# Designing a nanobody against Archease

Target, Archease from Thermoprotei (possibly a single domain): MSDIEDSLNKIKELEHTADVLYEITADDLLELFELAAISMFNTMTDIKKVVPRDCKEISAEGFDLENLLYRWLENLLIDHDLTGYVYSKIMQLNMTIFREDRSEKMILRGVVCGEKFDRERHEARLVVKAVTYSQMFIHRTSDGRWRTYIVYDI

Starting nanobody, numbered sequentially along the chain: DVQLVESGGGSVQAGGSLRLSCAASGRTSDIYALAWFRQAPGKEREFVVAILWDTGATSYADSVKGRFTISVDNAKDTVYLQMNSLKPEDTAVYYCAAKTFPGFSGSEYQYWGLGTQVTVSS

The predicted pose of the binder on its target:
Amino acid sequence: MSDIEDSLNKIKELEHTADVLYEITADDLLELFELAAISMFNTMTDIKKVVPRDCKEISAEGFDLENLLYRWLENLLIDHDLTGYVYSKIMQLNMTIFREDRSEKMILRGVVCGEKFDRERHEARLVVKAVTYSQMFIHRTSDGRWRTYIVYDI
Amino acid sequence: DVQLVESGGGSVQAGGSLRLSCAASGRTSDIYALAWFRQAPGKEREFVVAILWDTGATSYADSVKGRFTISVDNAKDTVYLQMNSLKPEDTAVYYCAAKTFPGFSGSEYQYWGLGTQVTVSS
């Protein structure tokens, strides 16, 4: 009894979140997807120091806007984990919506440009472990812009 | 430690196919991702394709999308690279590589095979 109590008195649970939360507001829907990608890579490093020297096409498929955004970010994170690249420029975004019977299929294509992470030139900030659906809610603001919240597990 | 042994390289005419294998041994439960890299003479080593060990998610270099397919047989701890519609510019030594953790420290693969030669003639 006293041994367990003495041990527990030396253990303090602290409030901690193992994630980061962003609010993103964009002038149009494709810009929202662009800014979301920027938020993820800027979590990892200072993207102002990432030279957009090498480019790659990335695509995602989803059944609604939140699923498409999730898949877009997940595909970028997977590419980063597999290649070691960080991206500072997103361009040529195109979204195509296919409607067939009672279902929708959305495809996003874009070109991302960056370089391989280099510890001598780039700041190592945080490891993004996963993209989450937590608080993701793509909506129009009262002034006609697009907004969502994004939570990354770190 | 993880050890990687490539096989399946050889010579083929343009338009042909080859299948490479990478057998992993040792602490294979520690593997996070496996990748194929290639190096042509006088050029830097370049990324070809990688796969996440647990989920099977992949990332391909644009130059090989639609022609190459990576797969894993977890029961045999073996990764395969099916190479179709081969071109002379695919001629290189192909290396299998593995990494055990994600993120910034995972920008470099830690374990490497000795490579297997692929030659594609016109």

All structures and binding effects here are computed predictions that only experiments could confirm.

## Step 1: A50Y+S59R

This pair of CDR2 replacements was predicted to diminish binding. Neither the starting nanobody nor the variant had a reliable placement on the target, so contacts could not explain the effect of these larger side chains. The starting sequence remained the template.

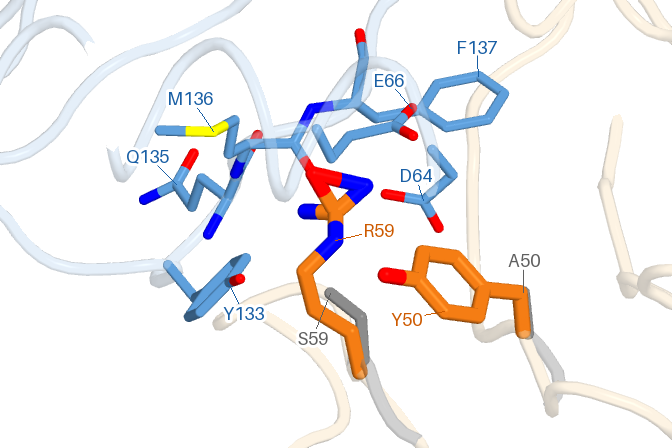
A50Y+S59R near target Glu66, Tyr133 and Gln135, with the old binder laid onto the new pose (old side chains gray, new ones orange, target residues blue). Here and below, any dashes link polar atoms that lie close in one sampled model; the text goes by what most predictions agree on, which may be fewer bonds.

## Step 2: F104G

F104G, in CDR3, gave a predicted gain and became the template. Where the phenylalanine version had no dependable pose, this one settled on the target, with the Gly104 backbone hydrogen-bonding to target His80. Removing the bulky ring, or adding flexibility, may have let the loop approach the surface.

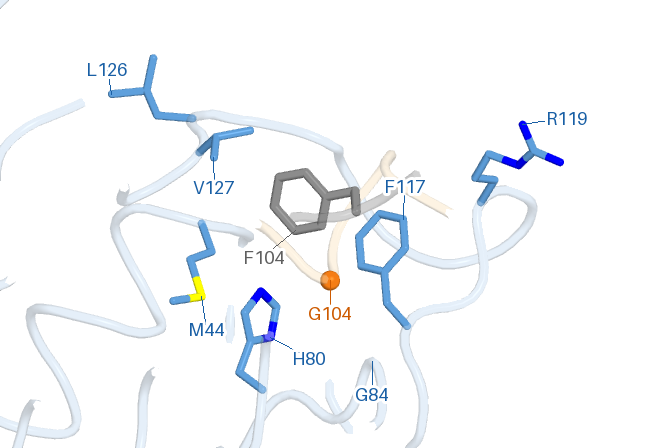
F104G with target Met44, His80, Phe117 and Val127.

## Step 3: S107A

Predicted affinity was essentially unchanged by S107A, and the template was retained. Neither serine nor alanine at this CDR3 position touched the target consistently, suggesting that the hydroxyl contributed little.

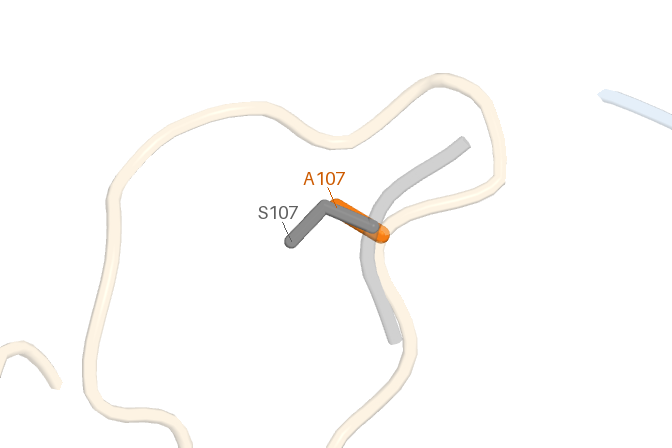
S107A, with no target residue close enough to be drawn.

## Step 4: G103P

G103P caused a large predicted loss and was set aside. The backbone of CDR3 Gly103 had hydrogen-bonded to target Asp81, whereas the variant could not be placed reliably. Proline lacks an amide hydrogen and restricts the backbone, and either property could have disturbed the loop's fit in this template.

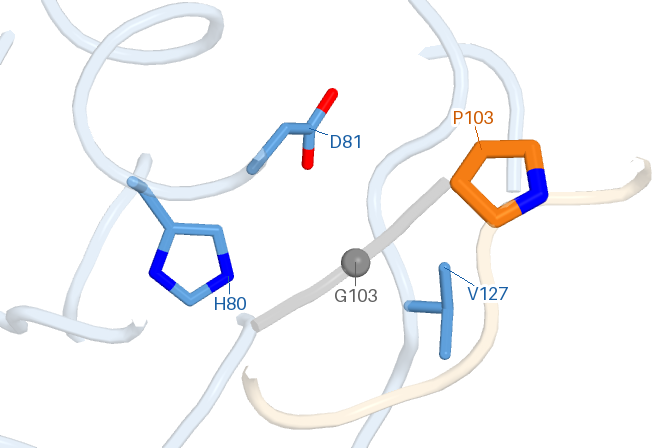
G103P laid onto the earlier design's pose, near target His80, Asp81 and Val127.

## Step 5: P102G

With P102G, the nanobody was predicted to bind much more weakly, so the proline stayed. This CDR3 residue had only grazed target Asp81 and Val127, yet the glycine variant had no well-defined pose. Pro102 probably mattered more for holding the loop's shape than for its own contacts.

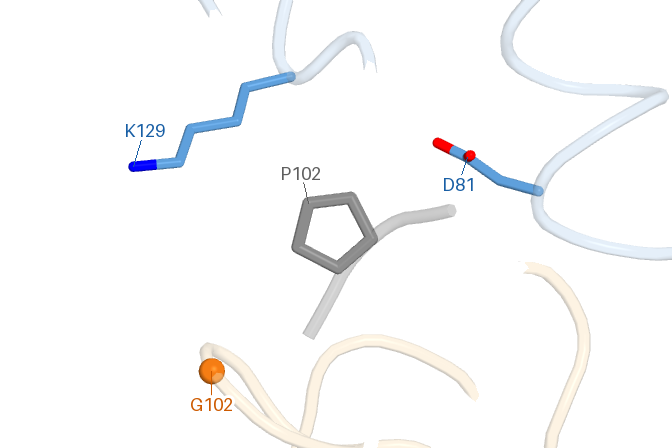
P102G laid onto the earlier design's pose, beside target Asp81 and Lys129.

## Step 6: G106A

Predicted affinity was lower with G106A, which was dropped. Gly106, in CDR3, had brushed target Phe117, while alanine made no persistent contact. So small a change at the interface did not clearly account for the loss.

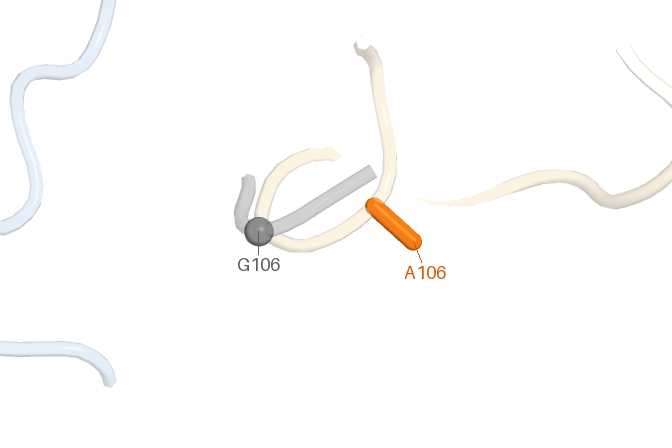
G106A, with the old binder laid onto the new pose and no target residue near enough to draw.

## Step 7: P102W

P102W was predicted to diminish binding and was not kept. Proline's light contacts with target Asp81 and Val127 gave way to an uncertain placement of the whole nanobody. With both a tiny and a large replacement faring worse, the likely requirement was proline's backbone constraint.

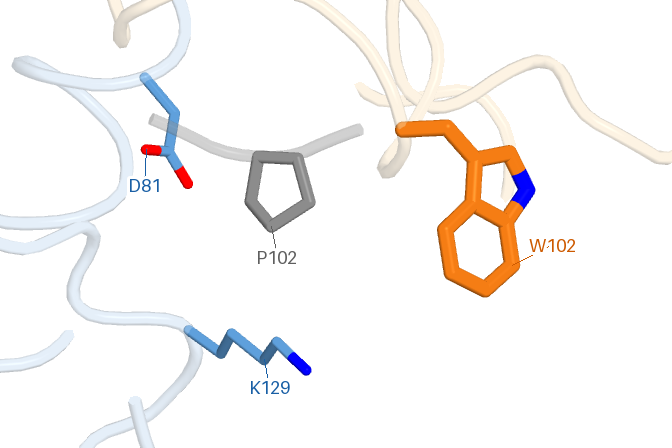
P102W laid onto the earlier design's pose, beside target Asp81 and Lys129.

## Step 8: G106R

G106R left predicted binding about the same, and the template kept its glycine. Instead of merely brushing target Phe117, the arginine hydrogen-bonded to the backbone of target Ala124 and Arg125 and lay against Ala124 and Val127. A long side chain could fit here, but the cost of immobilizing and desolvating it may have offset the new contacts.

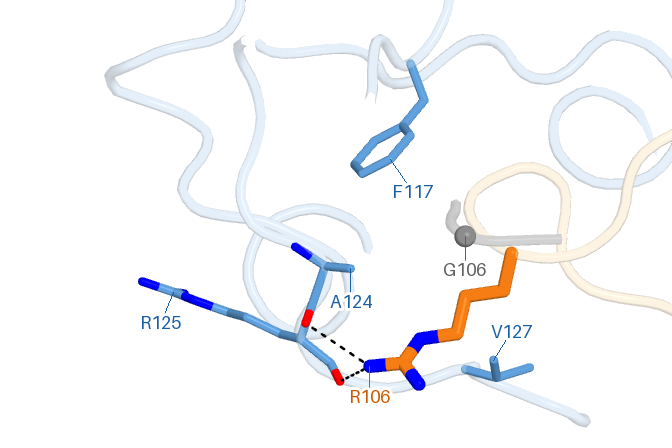
G106R with target Phe117, Ala124, Arg125 and Val127.

## Step 9: G104R+E108T

Together, these CDR3 replacements produced a large predicted loss and were discarded. In the template, the Gly104 backbone had bonded to target His80, and Glu108 had formed a salt bridge with target Arg119. The variant had no trustworthy pose. Restoring bulk at 104 or removing the negative charge at 108 could each have hurt, but their effects were not separated.

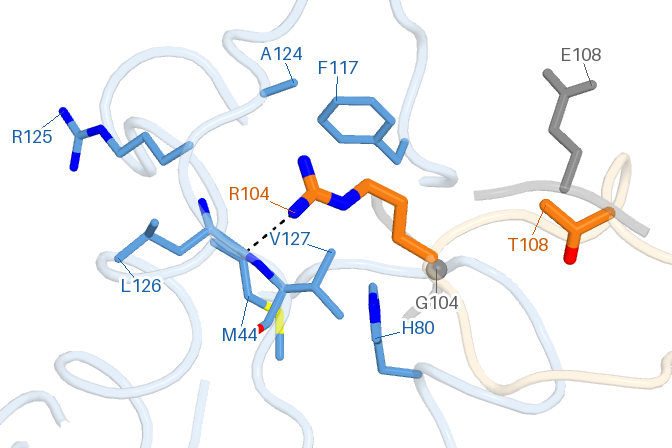
G104R+E108T with target residues including Met44, His80, Phe117 and Arg125.

## Step 10: G103N

The G103N variant was predicted to bind far more weakly, leaving the template unchanged. Glycine's backbone hydrogen bond to target Asp81 disappeared along with any reliable pose. Asparagine retains an amide hydrogen, so in this version of the loop the difficulty may have been accommodating a side chain at 103.

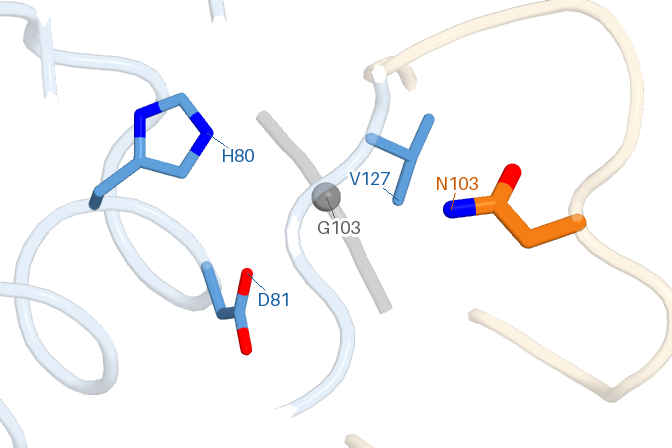
G103N laid onto the earlier design's pose, near target His80, Asp81 and Val127.

## Step 11: G103P+S105L

G103P+S105L was predicted to boost binding and became the template. CDR3 Ser105 had rested against target Phe117 and made a backbone hydrogen bond to target His80. Leucine instead nestled against target Met44, Phe117 and Ala124, a nonpolar patch well suited to its branched hydrocarbon side chain.

Pro103 only skimmed target Val127, and the backbone bonds from binder positions 103 and 104 to target Asp81 and His80 were gone. Meanwhile, framework Lys65 gained a hydrogen bond to the backbone of target Glu57.

Since G103P alone had caused a large predicted loss on the same template, the leucine made the difference between those two variants, perhaps by anchoring the loop in another way. Whether proline helped beside it remained unknown, because S105L was not tried alone.

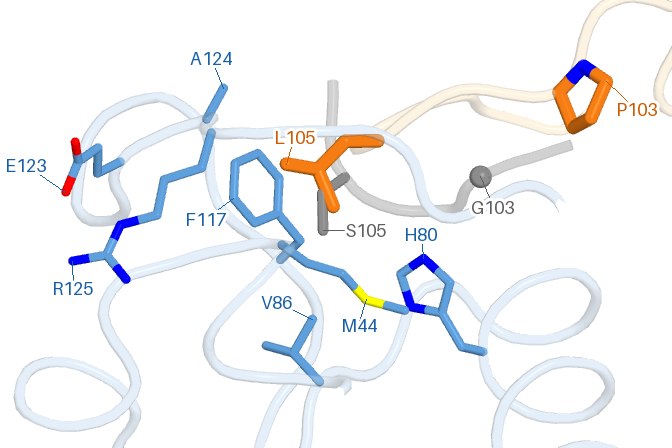
G103P+S105L with target Met44, His80, Phe117 and Ala124.

## Step 12: L52I

Predicted affinity was higher with L52I, and this CDR2 replacement joined the template. Leucine had touched target Ile78 and Leu82, while isoleucine touched only Leu82, so the gain did not come from broader contact. Branching closer to the backbone may have improved the fit or steadied CDR2.

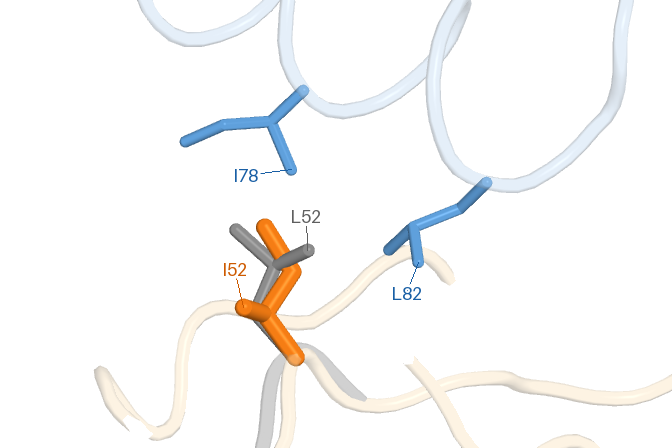
L52I beside target Ile78 and Leu82.

## Step 13: G106S+S107A

This CDR3 pair brought a predicted loss and was not carried forward. Ser106 retained glycine's faint contact with target Phe117 and also grazed target Gly84. Ala107 met target Thr83, where serine had made no lasting contact, and binder Leu105 reached target Val127. However, binder Glu108 lost the salt bridge it made in this template with target Lys116, which may have outweighed the added packing.

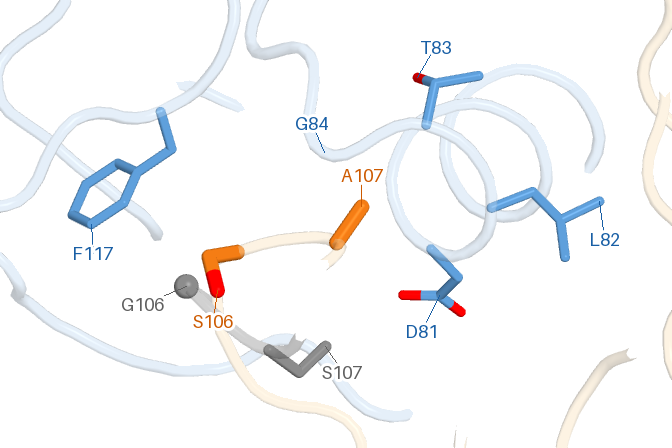
G106S+S107A near target Thr83, Gly84 and Phe117, with the old binder laid onto the new pose.

## Step 14: G106S

G106S alone was also predicted to weaken binding, so Gly106 stayed. The light touch on target Phe117 vanished, binder Ser107 came against target Gly84, and the bridge from binder Glu108 to target Lys116 was again lost. Serine was thus sufficient to disrupt that charge pair, possibly by shifting the loop. Among the replacements at 106, only arginine, with its compensating contacts, had matched glycine.

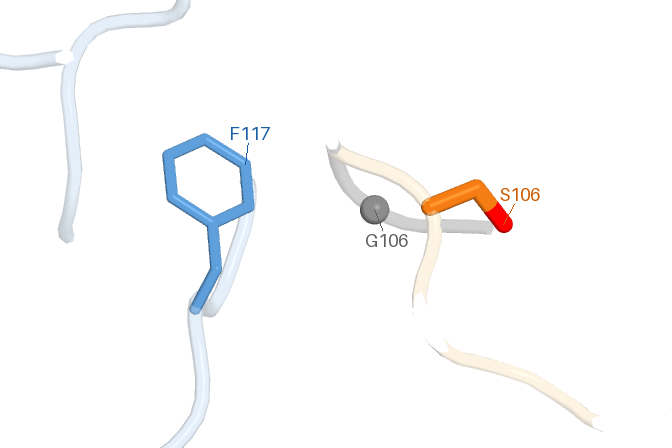
G106S beside target Phe117.

## Step 15: Y32L

Y32L, in CDR1, led to a large predicted loss and was rejected. Tyr32 had both hydrogen-bonded to target Asp81 and lain against it, whereas the leucine variant had no dependable placement. Leucine offers neither a hydroxyl nor a flat ring, and this replacement could not show which mattered more.

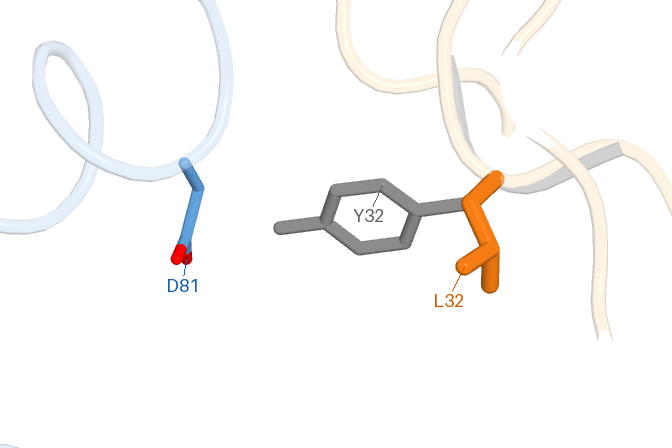
Y32L laid onto the earlier design's pose, next to target Asp81.

## What this target wants from a binder

The best design came from step 12 and carried L52I+G103P+F104G+S105L. It had a well-defined modelled interface and was predicted to bind far more tightly than the starting nanobody.

Its sequence: DVQLVESGGGSVQAGGSLRLSCAASGRTSDIYALAWFRQAPGKEREFVVAIIWDTGATSYADSVKGRFTISVDNAKDTVYLQMNSLKPEDTAVYYCAAKTFPPGLGSEYQYWGLGTQVTVSS

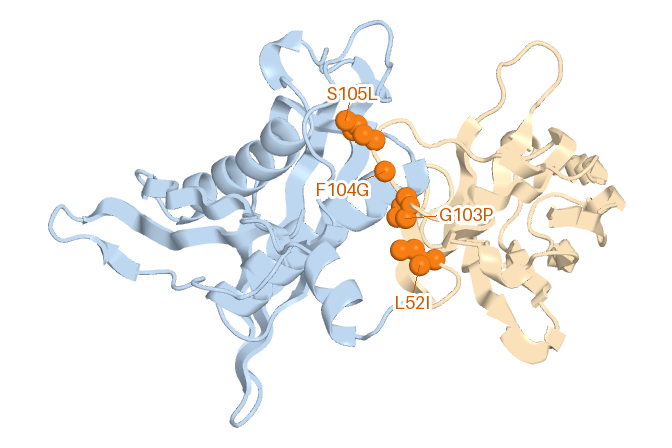
The final complex, with the target pale blue, the binder pale orange and side chains that differ from the start as orange spheres.

The predictions favored nonpolar side chains at two places. One was the target's helical stretch around Leu82, which met binder Ala50, Ile52, Ser59 and Tyr109, with binder Ala57 on target Ile78 and framework Phe47 on target Thr83. The other was the patch of target Met44, Phe117 and Ala124, covered by binder Leu105.

Polar groups completed the modelled interface. Target Asp81 was best served by tyrosine at binder position 32, while binder Lys99 and Tyr109 bonded to the backbones of target Asp81 and Leu82. Binder Glu108 supplied a negative charge opposite target Lys116. Binder Ser59 bonded to target Lys56 and Asp79, and framework Tyr60, Asp62 and Lys65 engaged target Lys56 and Glu57. Of these polar positions, only 32 was varied alone.

Within CDR3, the predictions favored proline at 102, glycine at 104 and 106, and proline at 103 only when accompanied by Leu105. They argued against replacing Pro102, putting leucine at 32, introducing asparagine or an unaccompanied proline at 103, using alanine or serine at 106, and the pairs A50Y+S59R and G104R+E108T. Extra contacts alone did not ensure a predicted gain.